# A three-helix minibinder against elongation factor P-like protein

An aspartate at the edge of an acidic stretch marks this site on the elongation factor P-like protein of an unclassified Arsenophonus. In the starting design, a 91-residue minibinder, lysines from separate helices converge on it, beside a patch of target leucines and isoleucines. All structures and binding effects described here are computed, and experiments might show something different.

Target sequence: MRFTDIRTGQKVEEHFKGDDNLETIHLTHRVVSFSYVEADEYVFMDNEDYTPYSFKKTDIEEELLFFTTSGTPGLQILVINNQAIALELPQTVDMVIVETAANLKGASTNARTKPAMMATGLIIQVPEYLSIGEKIRIHIAERRYMGRCD

Starting binder sequence: SMSPEEEEKYYRELEYTRGIREVIRRIKRIESEKLSLKDKLKALKNVIREAARLYEEVKEDKGAEEFIKAVESAIRVLLKLIKETKEAMAQ

Predicted starting complex, target first:
């Protein structure tokens, strides 16, 4: 039946029927900048009104692999009822290789990629010709090398 | 038969129903699975992002109040589950 999903939604709400105070949902996406970290709290500032939003380190460990305190453009936070719910990363990030294997000649059957590590501990498969110190563009969701940044 | 406006509304509401069904299905799956607290929080955050996207869509639709209420209910459940999961991780 086409409307069973609406009734299923009502069943989900019924799990909370003992609560008669149904607050209005206020939901926004805020463009933010990283501000500072203190203890295990990472603080971001809203670019328009400077409202601070924070996350515990354990809450954003995966996101931290992809940004630096020197600036990561395009950060947003999903805010619901004035609470920071989720840090939202941009599609790509530019990062510098800090560790990777040297380019070795003579390997006739080697893979055409090798692991490379960023300063954050992120590990990405890159072409074998790349070296430490090169800045690369990374597709965040796929953890995929996209090319060199010139 | 239906006017173009009635037909468009009908298909829009089918799409909303499918979206709400998927959100609810994902909530139920997360509650029933044996997930670590960290994995549960990550999964809940992904579901609430989808619910947020759906909410933004249905809220612009004049006359979609029944669907708006359904999505709001799902978001309230997700907020509660996220809060509970974070509290459990702090212990």
């Amino acid at each position: 039946m086409r409307f069973t999903d609406i009734r299923t939604g009502q069943k989900v709400e019924e799990h909370f029927k003992g609560d008669d105070n149904l607050e209005t949902i206020h939901l926004t996406h805020r463009v933010v900048s990283f501000s500072y970290v203190e203890a295990d709290e990472y603080v971001f500032m809203d670019n328009e009104d400077y409202t601070p939003y924070s996350f515990k380190k354990t809450d954003i460990e995966e996101e931290l692999l992809f940004f630096t305190t020197s600036g990561t453009p395009g950060l947003q936070i999903l805010v619901i009822n004035n609470q920071a719910i989720a840090l939202e990363l941009p599609q790509t990030v530019d990062m510098v290789i800090v560790e990777t294997a040297a380019n070795l000649k003579g390997a006739s059957t080697n893979a055409r990629t090798k692991p490379a590590m960023m300063a954050t501990g992120l590990i990405i498969q890159v072409p074998e010709y790349l070296s430490i110190g090169e800045k690369i563009r990374i597709h965040i969701a796929e953890r995929r090398y996209m090319g060199r940044c010139d | 038969s239906m006017s173009p406006e009635e037909e468009e509304k009908y298909y829009r509401e089918l799409e909303y129903t499918r979206g709400i069904r998927e959100v609810i299905r994902r909530i139920k799956r997360i509650e029933s699975e044996k997930l670590s607290l960290k994995d549960k929080l990550k999964a809940l955050k992904n579901v609430i992002r989808e619910a947020a996207r759906l909410y933004e869509e249905v809220k612009e639709d004049k006359g979609a109040e029944e669907f708006i209420k359904a999505v709001e209910s799902a978001i309230r459940v997700l907020l509660k589950l996220i809060k509970e999961t974070k509290e459990a991780m702090a212990q």

Each trial makes swaps in the binder and is compared with the baseline, the best design so far.

## The hydrophobic patch and its rim

Trial 1 swaps E to I at position 56, in helix 2, and K to E at position 86, in helix 3, and is predicted to bind worse. Isoleucine still rests against target L27 but cannot keep the glutamate's hydrogen bond to target H29. Reversing the charge at 86 removes a salt bridge to target D59, and the binder shifts. Either lost polar contact could contribute, and both swaps are dropped.

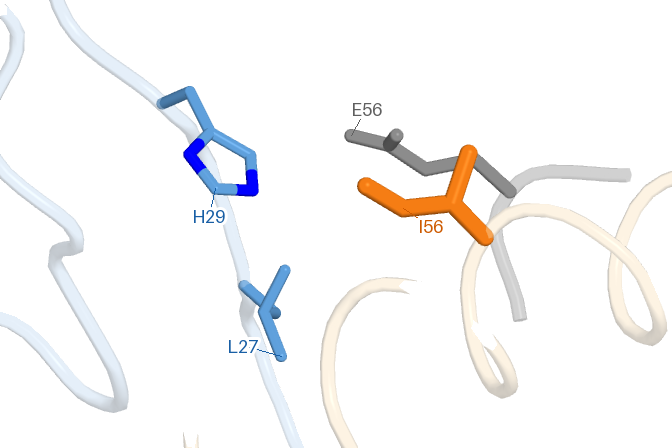
E to I at position 56, with the old side chain gray, the new one orange, and target L27 and H29 blue. Only one of the repeated predictions is pictured each time, with dashes for its possible hydrogen bonds; the discussion ignores those that don't recur across predictions.

Trial 2 changes R to F at position 76 and L to R at position 79, both in helix 3, and is expected to give a far weaker binder. In the baseline, R76 hydrogen-bonds to the backbone of target E23, while L79 lies against target I80 and I85. The variant cannot be placed reliably and is discarded. Forcing a charge against those isoleucines is a plausible cause, though it is not tested alone.

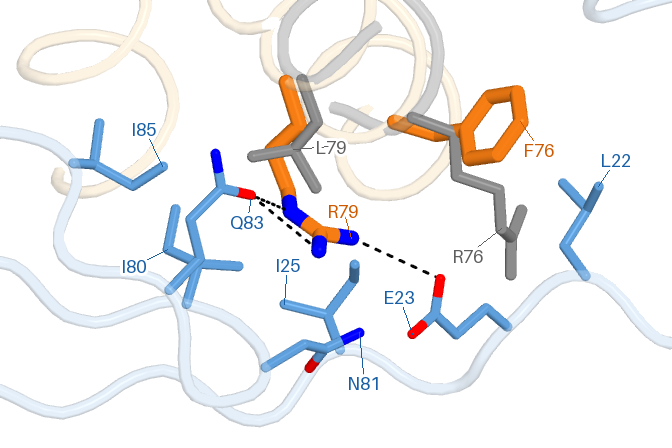
L to R at position 79 and R to F at position 76, with target L22, E23, I25, I80 and I85.

In trial 3, R to K at position 18 and R to H at position 21 are together predicted to be neutral. These helix 1 arginines appear to have little to lose: R18 has no lasting contact, and R21 only grazes target D5. Neither replacement engages the target, and the starting design remains the baseline.

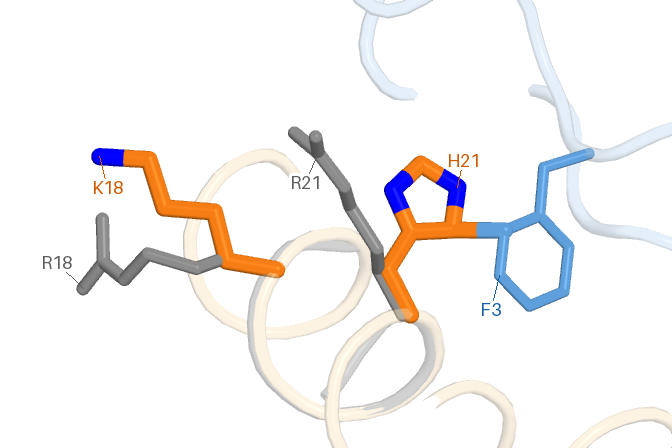
R to H at position 21 and R to K at position 18, with target F3 and the old binder superimposed on the new pose.

## Helix 2, the acidic stretch and the neighbouring strands

Trial 4 introduces K to Y at both positions 45 and 80, and is predicted to weaken binding greatly. Binder K45 forms a salt bridge with target D59 and a hydrogen bond to its backbone. The uncharged tyrosine leans on target I85 instead, and the shifted binder loses its salt bridges to target E61 and E62. Position 80, in helix 3, makes no steady contact either way, so 45 is the likelier cause. Neither swap is kept.

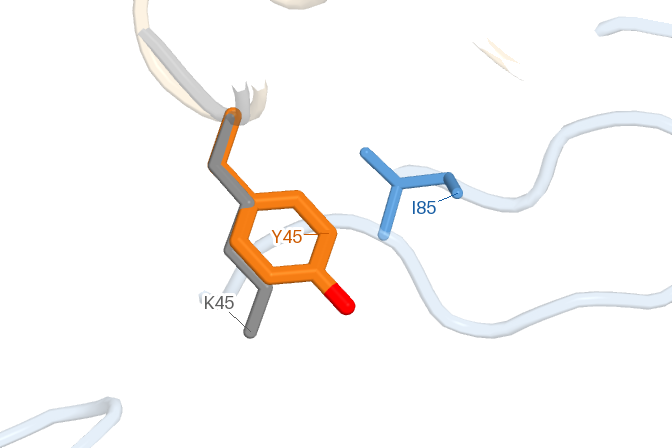
K to Y at position 45 beside target I85, with the old binder superimposed on the new pose.

Trial 5 pairs K to R at position 28 with R to E at position 49, and the variant is predicted to bind much more weakly. Binder K28, in helix 1, only brushes target T8, whereas R49 donates a hydrogen bond to the backbone of target L87. Glutamate cannot do this and may be repelled by target E63 and E88, although no dependable complex emerges to show it. The baseline stands.

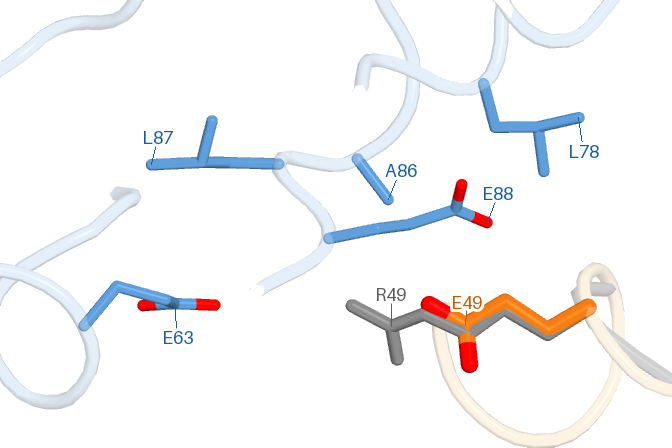
R to E at position 49 near target E63, L87 and E88, with the variant superimposed on the earlier design's pose.

With K to N at position 42 and K to Y at position 45, trial 6 is predicted to bind far worse. Asparagine gives up the salt bridge to target E62, and tyrosine trades the bonds to target D59 for a glancing contact with target I85. The binder again shifts, suggesting that these lysines help align helix 2 with the acidic stretch. Both lysines stay.

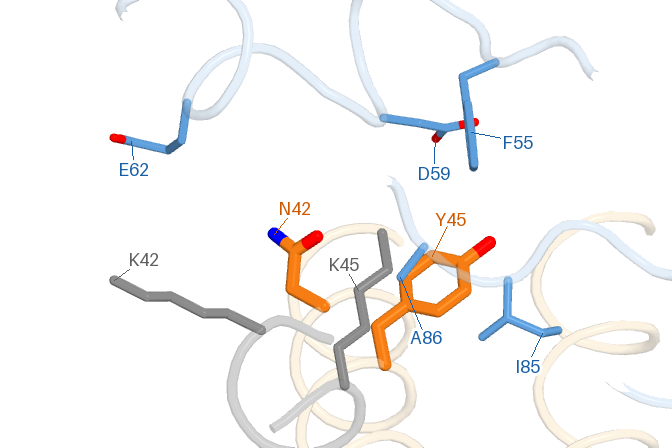
K to Y at position 45 and K to N at position 42, with target D59, E62 and I85.

Trial 7 combines Y to W at position 55, S to H at position 73 and V to M at position 77, and is predicted to bind about as well as the baseline. Tryptophan covers target I25 and L27 as tyrosine does, but without the hydrogen bond to the I25 backbone. In helix 3, H73 reaches target E13, while M77 loses the valine's contact with target F16. Gains and losses may cancel in the shifted pose, and nothing is carried forward.

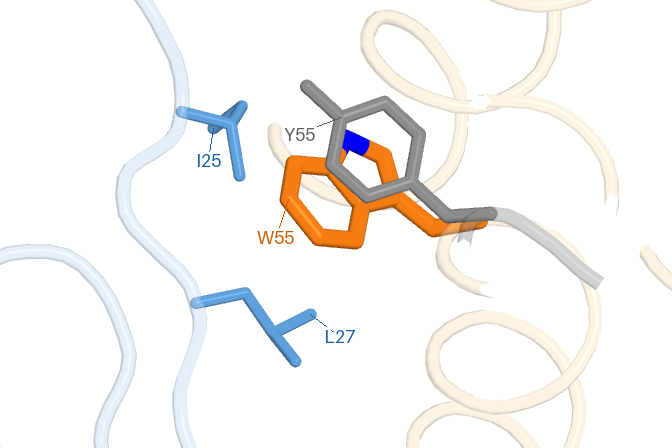
Y to W at position 55, with target I25 and L27.

Trial 8 makes I to F at position 48, E to K at position 66 and V to I at position 77, a set predicted to be strongly deleterious. Binder I48 sits against target I80 and I85, V77 meets target F16, and E66 has no steady partner. Larger side chains at 48 or 77 may crowd the interface, but the variant's placement is too uncertain to tell. It is set aside.

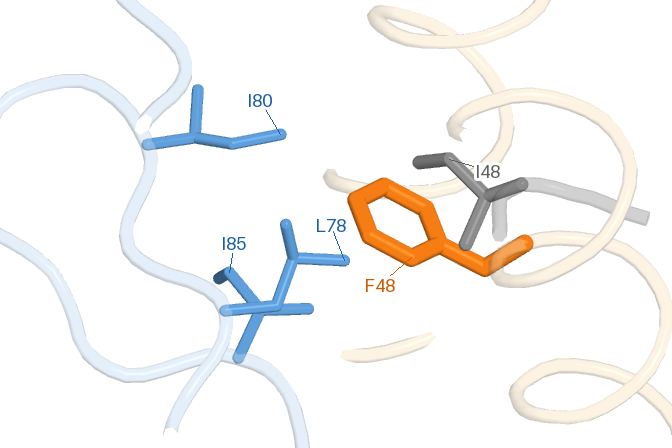
I to F at position 48, with target L78, I80 and I85.

## Helix 3 and the edges of the interface

Trial 9 swaps K to E at position 59 and A to D at position 70, and is predicted to bind better. Binder position 59, in helix 2, makes no steady contact before or after. D70, in helix 3, just reaches target R2, and binder K45 gains a contact with target A86. Negative charge may suit the arginines near the target's N terminus, but these small contact changes do not clearly explain the gain. Both swaps enter the baseline.

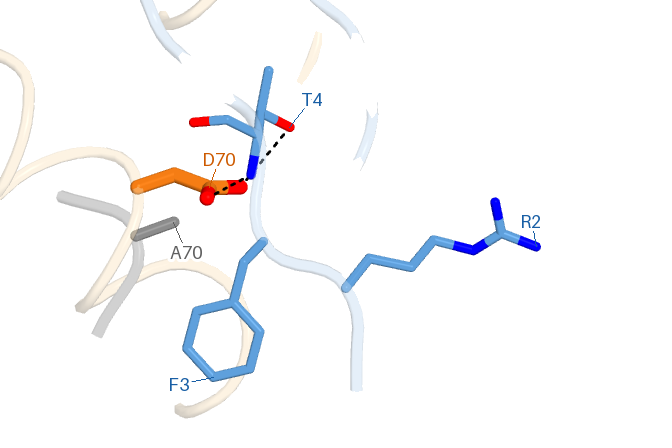
A to D at position 70, with target R2, F3 and T4.

Trial 10 changes I to H at position 75, R to A at position 76 and L to I at position 79. The result is expected to be a much weaker binder. The more polar histidine keeps target I25 but leaves I80 for L27, alanine loses the bond to the target E23 backbone, and I79 retains the leucine's partners. The binder shifts and loses its salt bridges to target D59, so disturbed packing may be felt across the interface. The swaps are dropped.

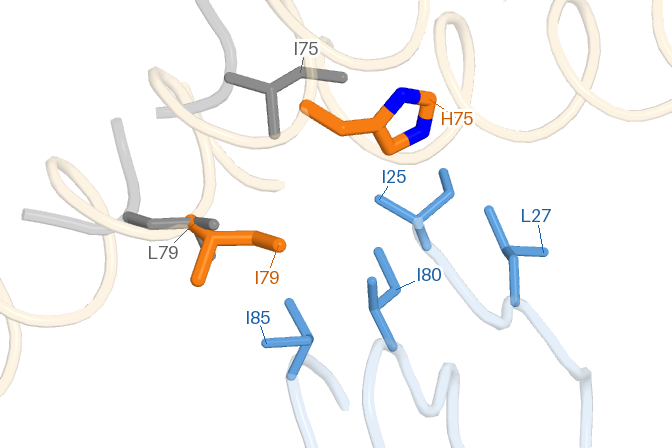
I to H at position 75 and L to I at position 79, with target I25, L27, I80 and I85.

In trial 11, K to I at position 28, L to N at position 41 and E to L at position 66 leave predicted binding essentially unchanged. Binder I28 finds a nonpolar partner in target V12. N41, in helix 2, hydrogen-bonds to target D59 where leucine simply rests against it, and L66 makes no lasting contact. The new contacts bring no evident net benefit, and the baseline is retained.

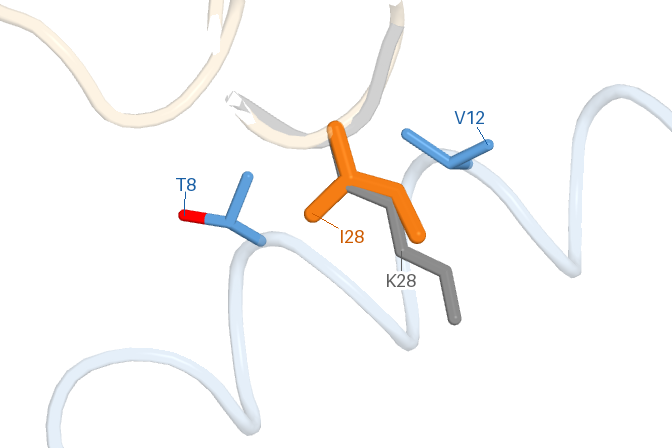
K to I at position 28 near target T8 and V12, with the old binder superimposed on the new pose.

## The target loop and strand from E23 to H29

Trial 12 brings together E to R at position 56, E to L at position 72 and R to K at position 76, and is predicted to weaken binding sharply. In the baseline, E56 hydrogen-bonds to target H29, E72 lies against target I25, and R76 bonds to the target E23 backbone. Altering all three may unsettle this edge, but without a trustworthy pose the cause remains open. None is kept.

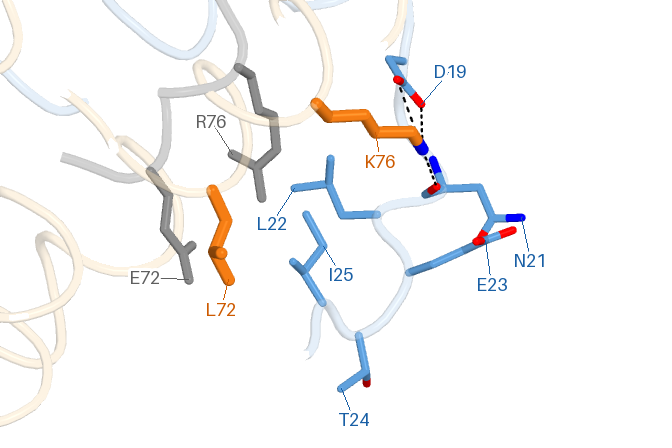
R to K at position 76 and E to L at position 72, with target D19 and N21 through I25.

Trial 13 swaps L to I at position 14, K to R at position 42 and E to Y at position 56, and is predicted to bind more tightly. The tyrosine lies against target L27 and H29, hydrogen-bonding to both the histidine's side chain and its backbone. It may suit this spot by offering nonpolar surface together with a hydroxyl, which the isoleucine of trial 1 lacks.

Binder R42 preserves the salt bridge to target E62, and I14, in helix 1, grazes target I6. Elsewhere, binder R49 gains a salt bridge to target E88, while K45 loses its own to target D59. No swap can be credited alone, and all three join the baseline.

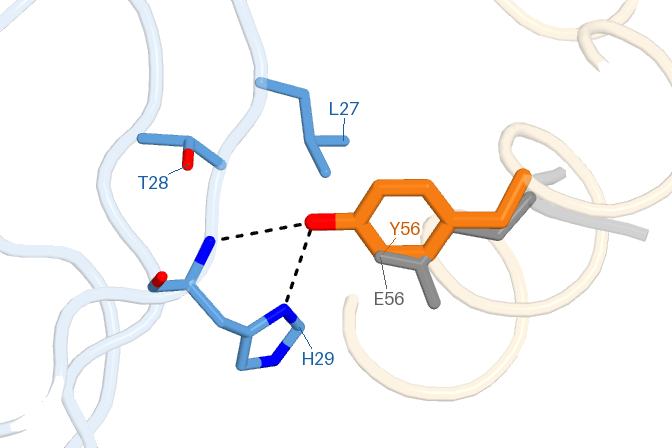
E to Y at position 56, with target L27, T28 and H29.

Trial 14, with L to Y at position 41, K to R at position 69 and R to N at position 76, is predicted to be neutral. Binder Y41 adds a hydrogen bond to target D59, and position 69 remains without a steady partner. N76 loses the bond to the target E23 backbone and only skims target I25 as the pose shifts. That bond thus seems dispensable, or is offset by the tyrosine. The baseline is unchanged.

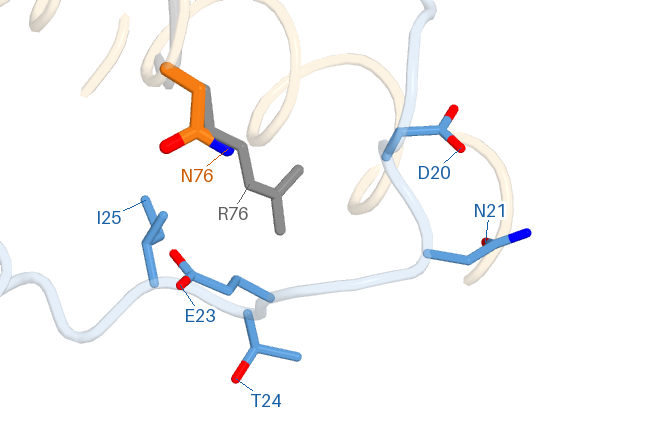
R to N at position 76, with target D20, N21, E23, T24 and I25.

## Around target D59 and R7

Trial 15 makes K to M at position 45 and D to F at position 70, and is predicted to bind much worse. In the baseline, K45 still bonds to the backbone of target D59, and D70 now forms a salt bridge with target R7, despite the nearby negative charge of target E13. Neither nonpolar replacement can make such bonds, which may explain why no reliable complex is found. Both are discarded.

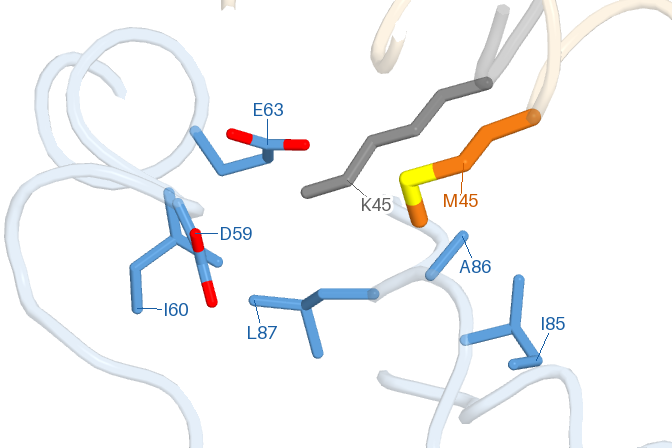
K to M at position 45 near target D59, E63 and I85, with the variant superimposed on the earlier design's pose.

Trial 16 couples R to D at position 21 with L to Y at position 41, and is expected to give a binder of similar strength. Position 21 has no steady contact with either charge. Y41 again hydrogen-bonds to target D59, while binder K86 loses its packing against that residue, perhaps an even exchange. Neither swap is adopted.

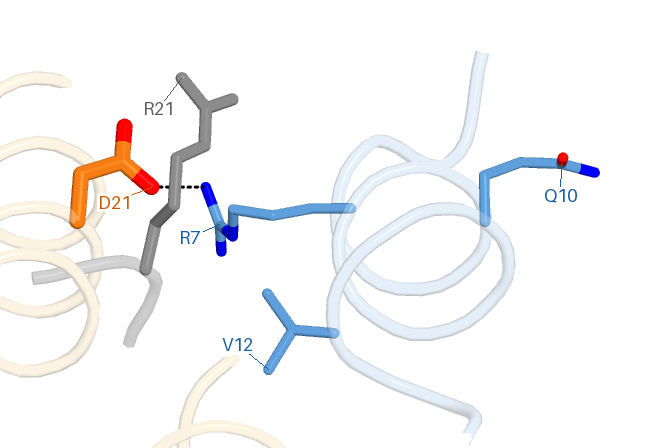
R to D at position 21, with target R7, Q10 and V12.

## The whole interface

The best design overall comes from trial 13 and is predicted to bind better than the start, with a confidently modelled interface. It carries E59 and D70 from trial 9, together with I14, R42 and Y56.

Final binder sequence: SMSPEEEEKYYREIEYTRGIREVIRRIKRIESEKLSLKDKLRALKNVIREAARLYYEVEEDKGAEEFIKDVESAIRVLLKLIKETKEAMAQ

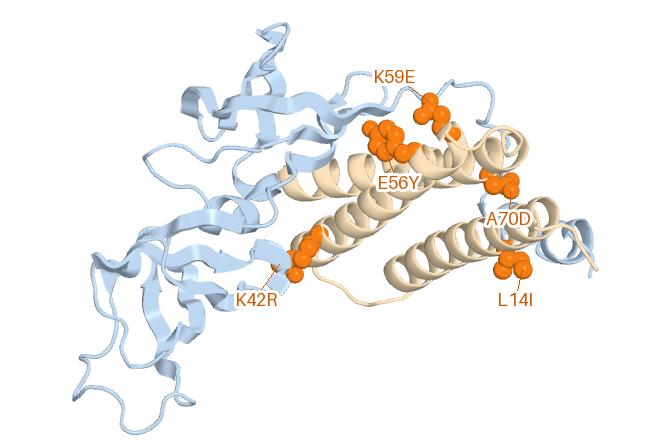
The final complex, with the target pale blue, the binder pale orange, and side chains that differ from the start as orange spheres.

The predictions favor a compact nonpolar centre, with binder I48, A52, I75 and L79 covering target I25, L27, L78, I80 and I85, supported by binder I24, I27 and V77 around target F16. Beside it they favor basic side chains at 38, 42, 45, 49 and 86, facing target D59, E61, E62, E63 and E88; either lysine or arginine serves at 42. At the rim, they favor an aromatic residue at 55, a tyrosine at 56 that can both pack and hydrogen-bond with target H29, and an aspartate at 70 near target R7.

They disfavor designs that remove the lysine at 45, put acids at 49 or 86, enlarge 48, or bring polar side chains to 75 or 79, whereas positions 18, 21 and 41 tolerate the swaps tried. Because every trial changes several residues, these preferences for individual positions remain inferences.